Q: How does a small helical binder hold on to a surface where exposed hydrophobic side chains lie among charged ones?

A: It has to cover the greasy parts without leaving a charge stranded away from water or a partner. That is the problem posed by this target, a bacterial polymerase nucleotidyl transferase domain-containing protein. The structures and binding effects described here may be plausible, but all are computed and none is measured.

Q: The target's sequence is: MNRSEILDRLSHYKQRNQEKYRFTRIGIFGSVAKGNADEHSDIDIVVEQNEPDLFLLGCIKTDLEEEFGKPVDIVRFRQNMNTFLKNRILQEAVCV

The starting minibinder, 82 residues long, is: MSKEEEFEELATKYFSKEQVDSLMKGPKGNPLSEEQIEEVLKANKKMQKVFKDKKNKKKLRKFIKKQFKIVADEVGYDLKNQ

Co-folded model of the target and the binder:
């Protein structure tokens, strides 16, 4: 599954689930976003929520792993998150 | 009981004490914050309500492990599956 197909499916996922799972933004980052992924690469997902809700993040992770048929690493964007990870997301993220 | 102690008690039901200690201390210099600890505890209470039926115990364990994985990723700790 290539980057364009992942983004398309993620866009439709957002449209169906944004209100239900209460997230404001969702995107990819990491190797998939940079176009360097191979078939064994995990999909790195960044989510932004107005109110922190780890339960809903778990639901999103489960749904996307079923959607993509491979591991999904989900990260919530936070202003006070790990600096290395924050900078990586700011540089790499493609939100839908 | 402190929230840190409550977190540790919960986590050791699913991961080794060594993994939990490493997660809480942050082996890369990024310890769990009180906010992150509270989020896990809050999510666990929600999950217990949703998966109250004993027949869902395997699904509940998987979901709880995913919660810890999300938090571990936030601090850069690779929490290995069991």
């Amino acid at each position: 599954m290539n980057r364009s197909e992942i983004l398309d499916r993620l866009s439709h996922y957002k449209q169906r689930n944004q209100e239900k799972y209460r997230f404001t933004r969702i995107g990819i980052f990491g190797s998939v976003a940079k176009g360097n992924a191979d078939e064994h690469s995990d999909i790195d997902i960044v989510v932004e929520q107005n109110e922190p809700d780890l339960f809903l993040l778990g639901c999103i992770k489960t749904d996307l792993e079923e959607e993509f048929g491979k591991p999904v690493d989900i990260v919530r964007f936070r202003q006070n998150m790990n600096t290395f990870l924050k900078n990586r997301i700011l540089q790499e993220a493609v939100c839908v | 009981m402190s929230k840190e102690e409550e977190f540790e008690e919960l986590a050791t039901k699913y991961f080794s004490k060594e993994q939990v200690d490493s997660l809480m201390k942050g082996p890369k210099g990024n310890p769990l914050s009180e906010e992150q600890i509270e989020e896990v505890l809050k999510a666990n209470k929600k999950m217990q309500k949703v998966f109250k039926d004993k027949k869902n115990k395997k699904k509940l364990r998987k979901f709880i492990k995913k919660q810890f994985k999300i938090v571990a990723d936030e601090v850069g700790y690779d929490l290995k599956n069991q």

Each trial makes one swap in the incumbent, the best design so far. What happens with the binder swap Glu39Arg?

A: Glu39, on helix 3, forms salt bridges with the target's Arg76 and Arg78. The swap is predicted to weaken binding greatly, and the variant has no reliable docked position. Reversing the charge probably turns attraction to those arginines into repulsion.

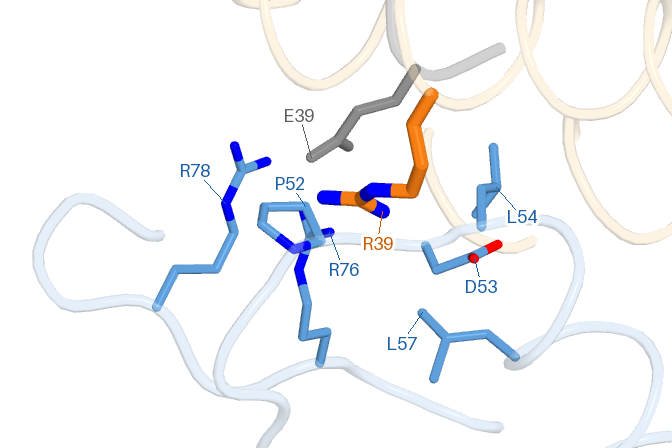
Glu39Arg overlaid on the earlier design's pose, with the old side chain gray, the new one orange, and target residues including Arg76 and Arg78 blue. Each close-up shows one of several predicted models, with close polar atoms joined by dashes; the discussion ignores those that don't recur across predictions.

Q: What about Ala43Pro, a turn further along?

A: Ala43 rests against the target's Leu54. The proline variant is expected to be a much weaker binder, and its placement is uncertain. Proline lacks the backbone amide hydrogen that a helix uses for hydrogen bonding, so it likely distorts helix 3.

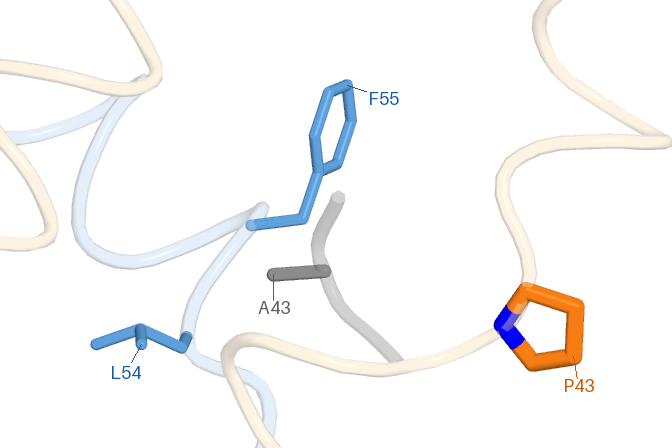
Ala43Pro overlaid on the earlier design's pose, beside target Leu54 and Phe55.

Q: How does Ile70Thr fare on helix 4?

A: Ile70 nestles among the target's Leu54, Leu57, Lys61 and Ile74. Threonine is predicted to weaken binding. Its contacts cannot be assigned with confidence, but a smaller, more polar side chain would presumably fill this largely nonpolar hollow less well.

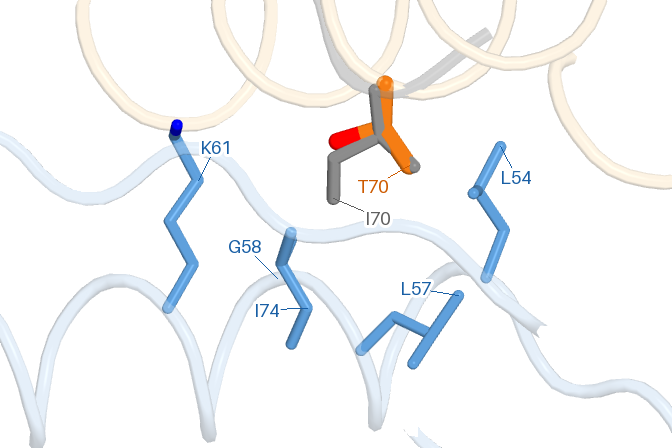
Ile70Thr among target Leu54, Leu57, Lys61 and Ile74.

Q: And Glu35Asp?

A: Glu35, on helix 3, pairs with the target's Arg78. Predicted binding is essentially unchanged, so the starting design remains the incumbent. The shorter aspartate only grazes Arg78, which suggests that a close salt bridge here matters little, at least while the negative charge remains.

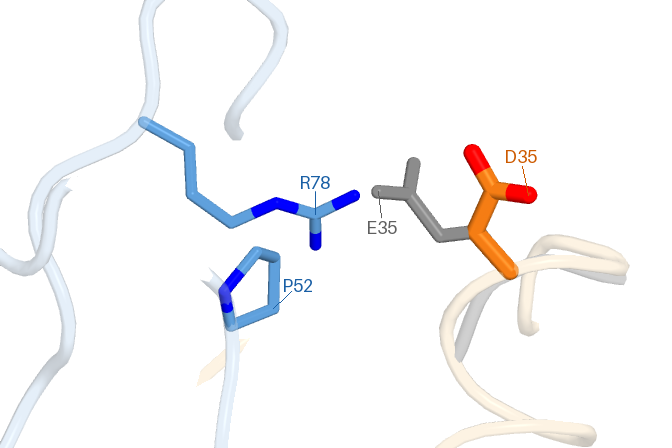
Glu35Asp near target Pro52 and Arg78.

Q: What does Ile70Tyr do?

A: It replaces the isoleucine lying against the target's Leu54, Leu57, Lys61 and Ile74. A weaker binder is expected, with no dependable picture of the complex. The ring may be too bulky, and taken with threonine, this suggests that both size and nonpolar character matter.

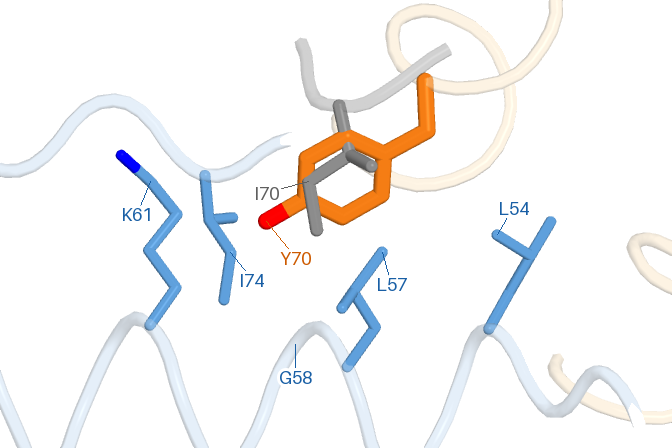
Ile70Tyr with target Leu54, Leu57, Gly58, Lys61 and Ile74.

Q: What comes of Ala43Tyr?

A: The alanine's methyl group touches the target's Leu54. Exchanging it for a phenol-bearing side chain is predicted to weaken binding. The binding geometry is unresolved, though helix 3 may simply run too close to the target to admit a ring.

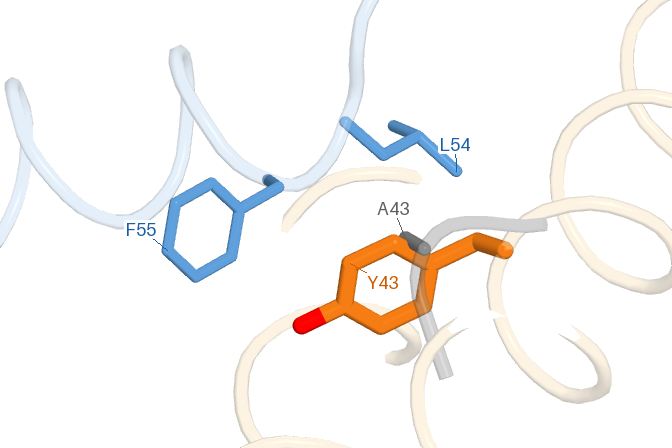
Ala43Tyr beside target Leu54 and Phe55.

Q: And Glu74Tyr?

A: Glu74, on helix 4, makes a salt bridge with the target's Arg78. This variant is expected to be a weaker binder. Where the tyrosine would sit is unclear, but losing a negative charge beside the arginine is a plausible cause.

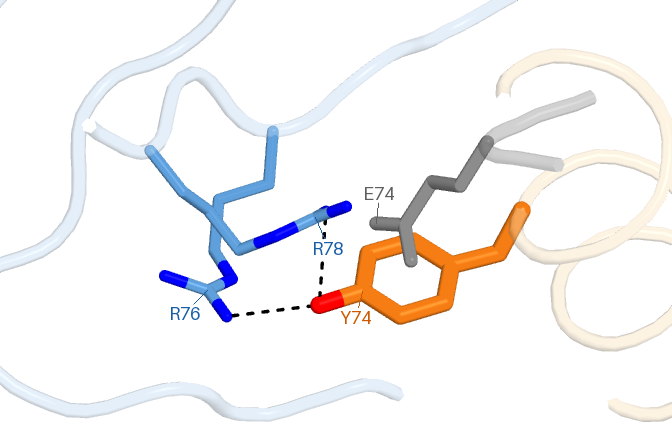
Glu74Tyr near target Arg76 and Arg78.

Q: How does Gln36Glu turn out?

A: Gln36, on helix 3, only brushes the target's Arg78. The swap is predicted to weaken binding, and no trustworthy pose emerges. An acid near an arginine might seem helpful, and the contacts do not explain the result.

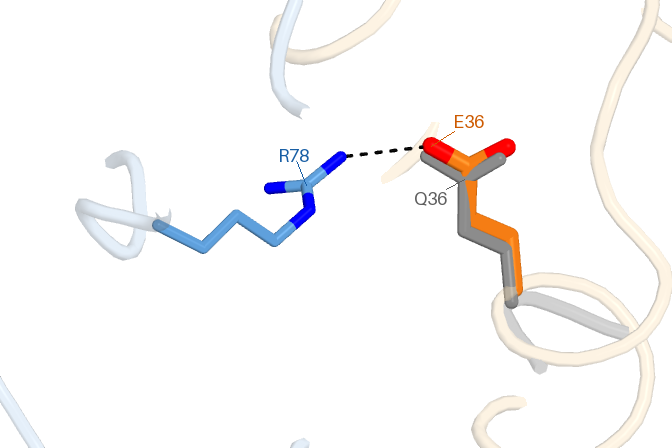
Gln36Glu beside target Arg78.

Q: What happens with Asp73Phe?

A: The binder's Asp73, on helix 4, lies close to a target aspartate that also happens to be Asp73. The swap is predicted to strengthen binding greatly, and this variant becomes the incumbent. The new ring lies against the target's Phe29, Asp73 and Val75. It probably both relieves repulsion between the acids and covers nonpolar surface, although this trial cannot separate those effects. The binder's Lys69 loses its salt bridge to target Asp73, apparently an affordable cost.

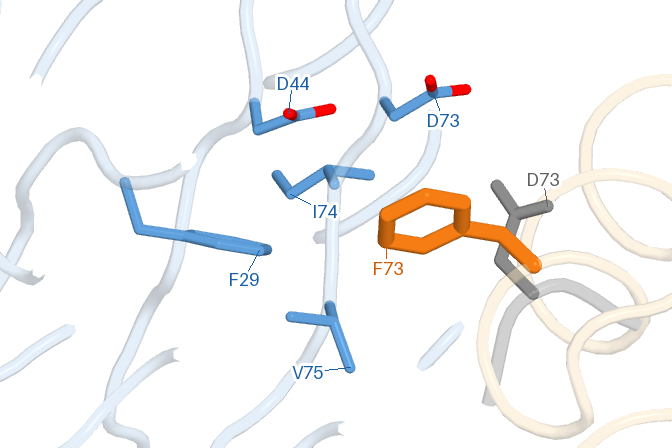
The binder's Asp73Phe with target Phe29, Asp73 and Val75.

Q: What about Gln67Ile?

A: In the incumbent, Gln67 on helix 4 leans on the target's Leu54. The isoleucine variant is expected to be a stronger binder and takes over as incumbent, keeping Phe73. Ile67 meets the same leucine, so the likely gain is a better chemical match, with hydrocarbon replacing a polar amide against a greasy neighbor.

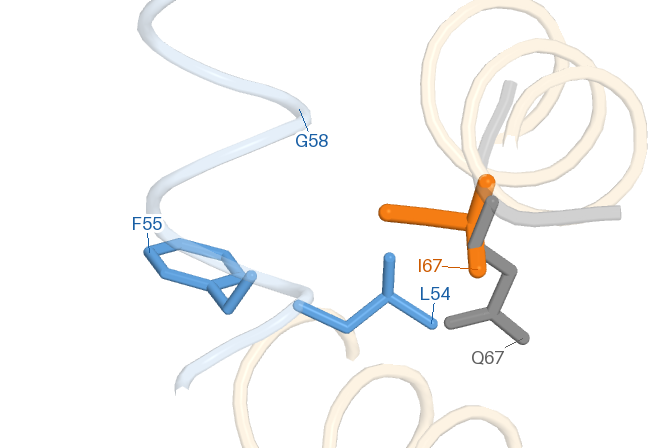
Gln67Ile beside target Leu54, Phe55 and Gly58.

Q: And Lys28Asp?

A: Lys28 sits in a binder loop and has no lasting contact with the target. Binding is predicted to stay about the same, and the swap is not kept. Aspartate finds no steady partner either, which probably explains why even a charge reversal makes so little difference.

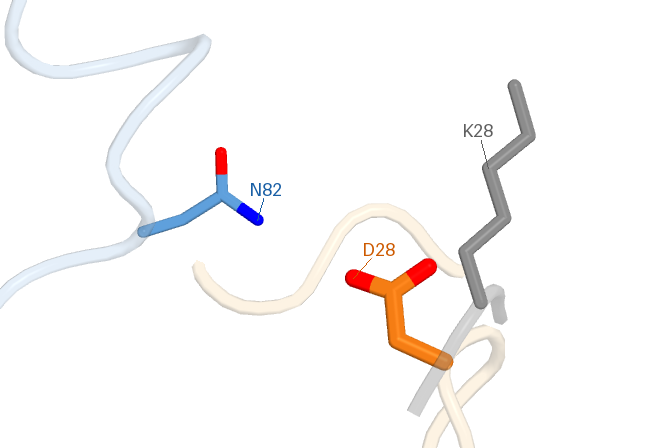
Lys28Asp with target Asn82.

Q: How does Val40Tyr fare?

A: Val40, on helix 3, presses against the target's Leu54. Tyrosine here is predicted to weaken binding. It still reaches Leu54, but the binder's Glu39 no longer does, suggesting that the larger side chain disturbs the fit around it.

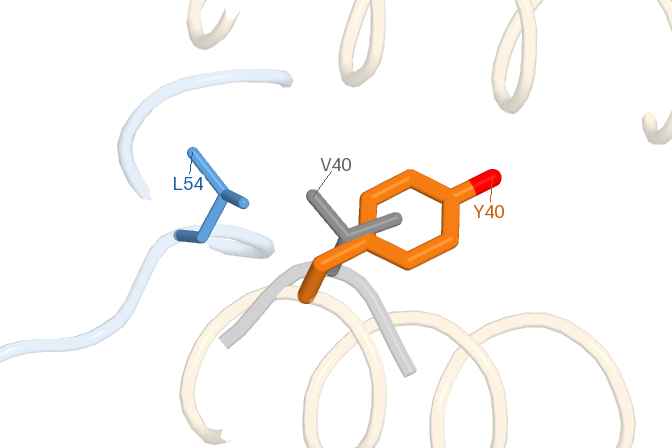
Val40Tyr beside target Leu54.

Q: What does Ile70Glu do?

A: Ile70 is still surrounded by the target's Leu54, Leu57, Lys61 and Ile74. A far weaker binder is expected. Glutamate loses Leu54, keeps the others and hydrogen-bonds to the backbone of target Gly58.

Contacts shift elsewhere too. The binder's Glu74 gains a salt bridge to target Arg76 but leaves target Val75, while the binder's Glu35 and Glu39 lose their bridges to Arg76 and Arg78, respectively. Burying a charge among nonpolar groups likely costs more than the new polar contacts repay.

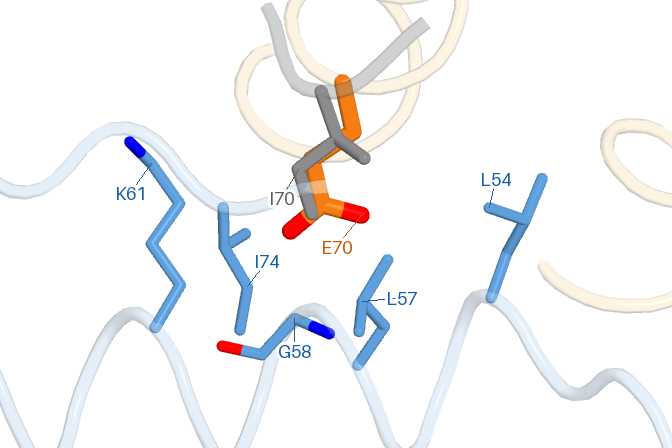
Ile70Glu among target Leu54, Leu57, Gly58, Lys61 and Ile74.

Q: What comes of Val50Met?

A: In the incumbent, Val50 on helix 3 just skims the target's Phe55. No appreciable change in binding is predicted, so valine stays. Methionine does make fuller contact with the ring, but the cost of holding a flexible side chain still may cancel that benefit.

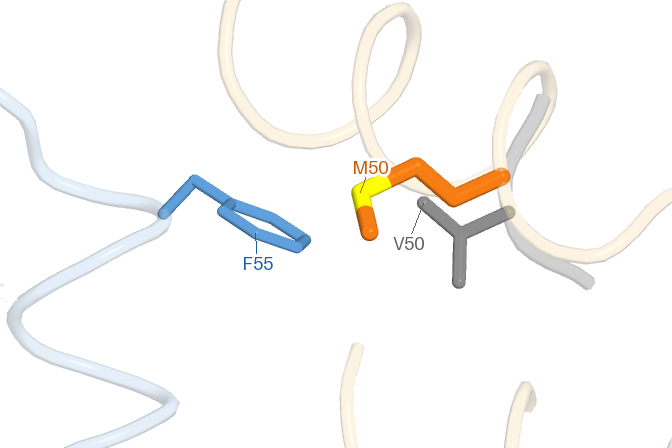
Val50Met beside target Phe55.

Q: And Ala43Ser?

A: Ala43 now touches both Leu54 and Phe55 of the target. Serine is predicted to weaken binding sharply, leaving no convincing docked arrangement. Although it adds only a hydroxyl, that group may lack a hydrogen-bond partner in this tight, greasy spot. Serine also favors a helix less than alanine does.

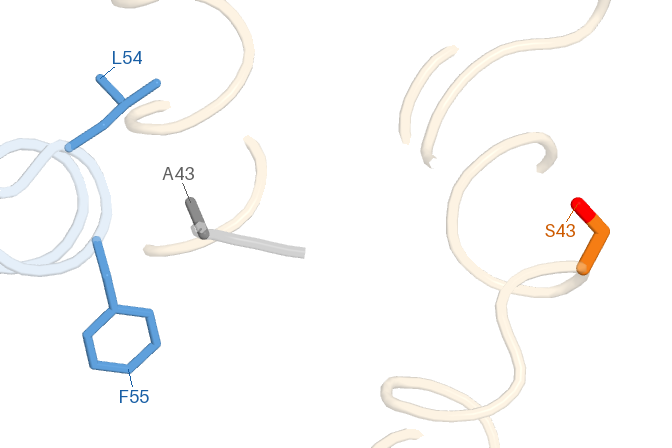
Ala43Ser overlaid on the earlier design's pose, with target Leu54 and Phe55.

Q: How does Met47Ala turn out?

A: Met47, on helix 3, lies against the target's Phe55. With alanine, the design is expected to be a stronger binder, and it becomes the incumbent. Ala47 still contacts Phe55. Perhaps the short, helix-favoring side chain lets the ring settle more comfortably, though the contacts alone do not establish why.

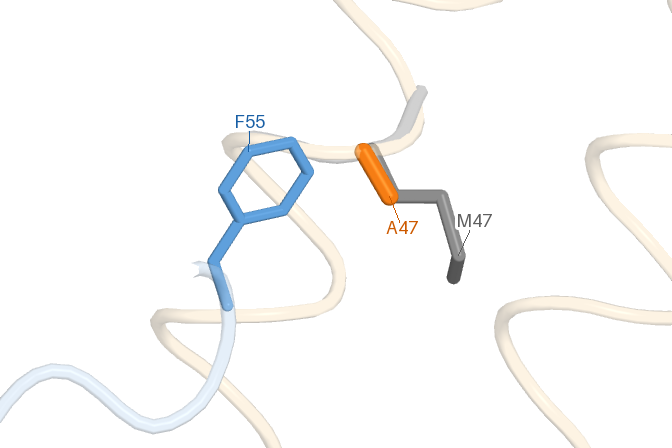
Met47Ala beside target Phe55.

Q: What about Val40Trp?

A: Val40 still sits against the target's Leu54. The swap is predicted to weaken binding, so the incumbent stands. Tryptophan touches the same leucine and gains no other partner. As with tyrosine, a large ring seems to fit less well than compact valine.

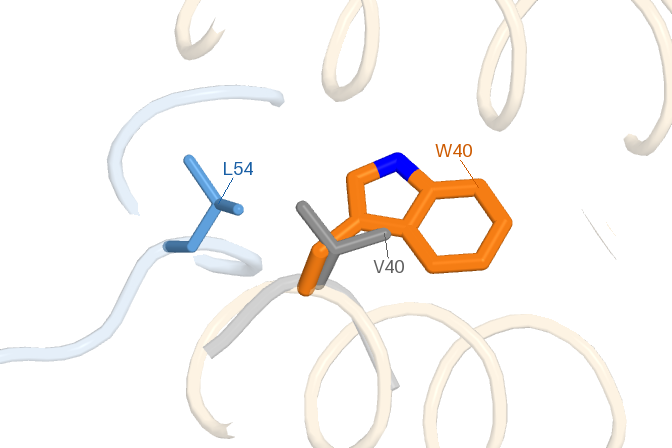
Val40Trp beside target Leu54.

Q: Which design is best overall?

A: The one carrying Met47Ala, Gln67Ile and Asp73Phe, which is expected to be a much stronger binder than the start. Its sequence is: MSKEEEFEELATKYFSKEQVDSLMKGPKGNPLSEEQIEEVLKANKKAQKVFKDKKNKKKLRKFIKKIFKIVAFEVGYDLKNQ

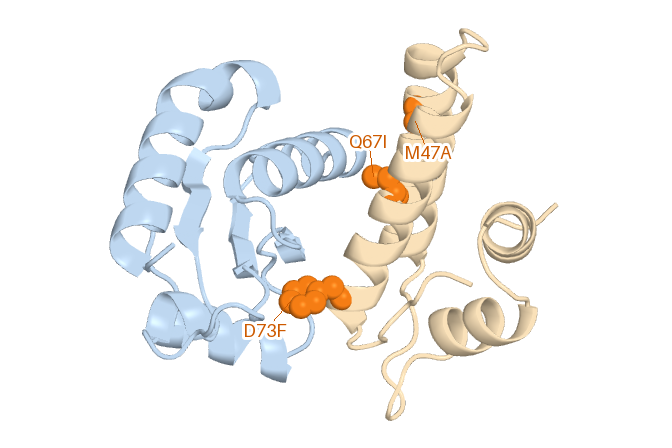
The whole final complex, with the target pale blue, the binder pale orange and the side chains that differ from the start shown as orange spheres.

Q: So what does this target want from a binder?

A: The predictions favor a closely fitted nonpolar face over the target's Leu54 and Phe55. On binder helix 3, that means compact Val40 and small Ala43 and Ala47, with valine or methionine at position 50. On helix 4, it means Ile67 and Ile70, plus Phe73 reaching the target's Phe29 and Val75. The binder's Phe63 also covers Phe55, though no trial tests it.

Beside that face, they favor acids at binder positions 39 and 74, facing the target's Arg76 and Arg78 patch, and accept either acid at 35. The binder's Lys46 and Lys66 pair with target Asp53 and Glu65, but are likewise untested.

They disfavor large rings at binder positions 40, 43 and 70, polar side chains at 43 and 70, proline at 43, a positive charge at 39, and an acid at 36 or opposite the target's Asp73.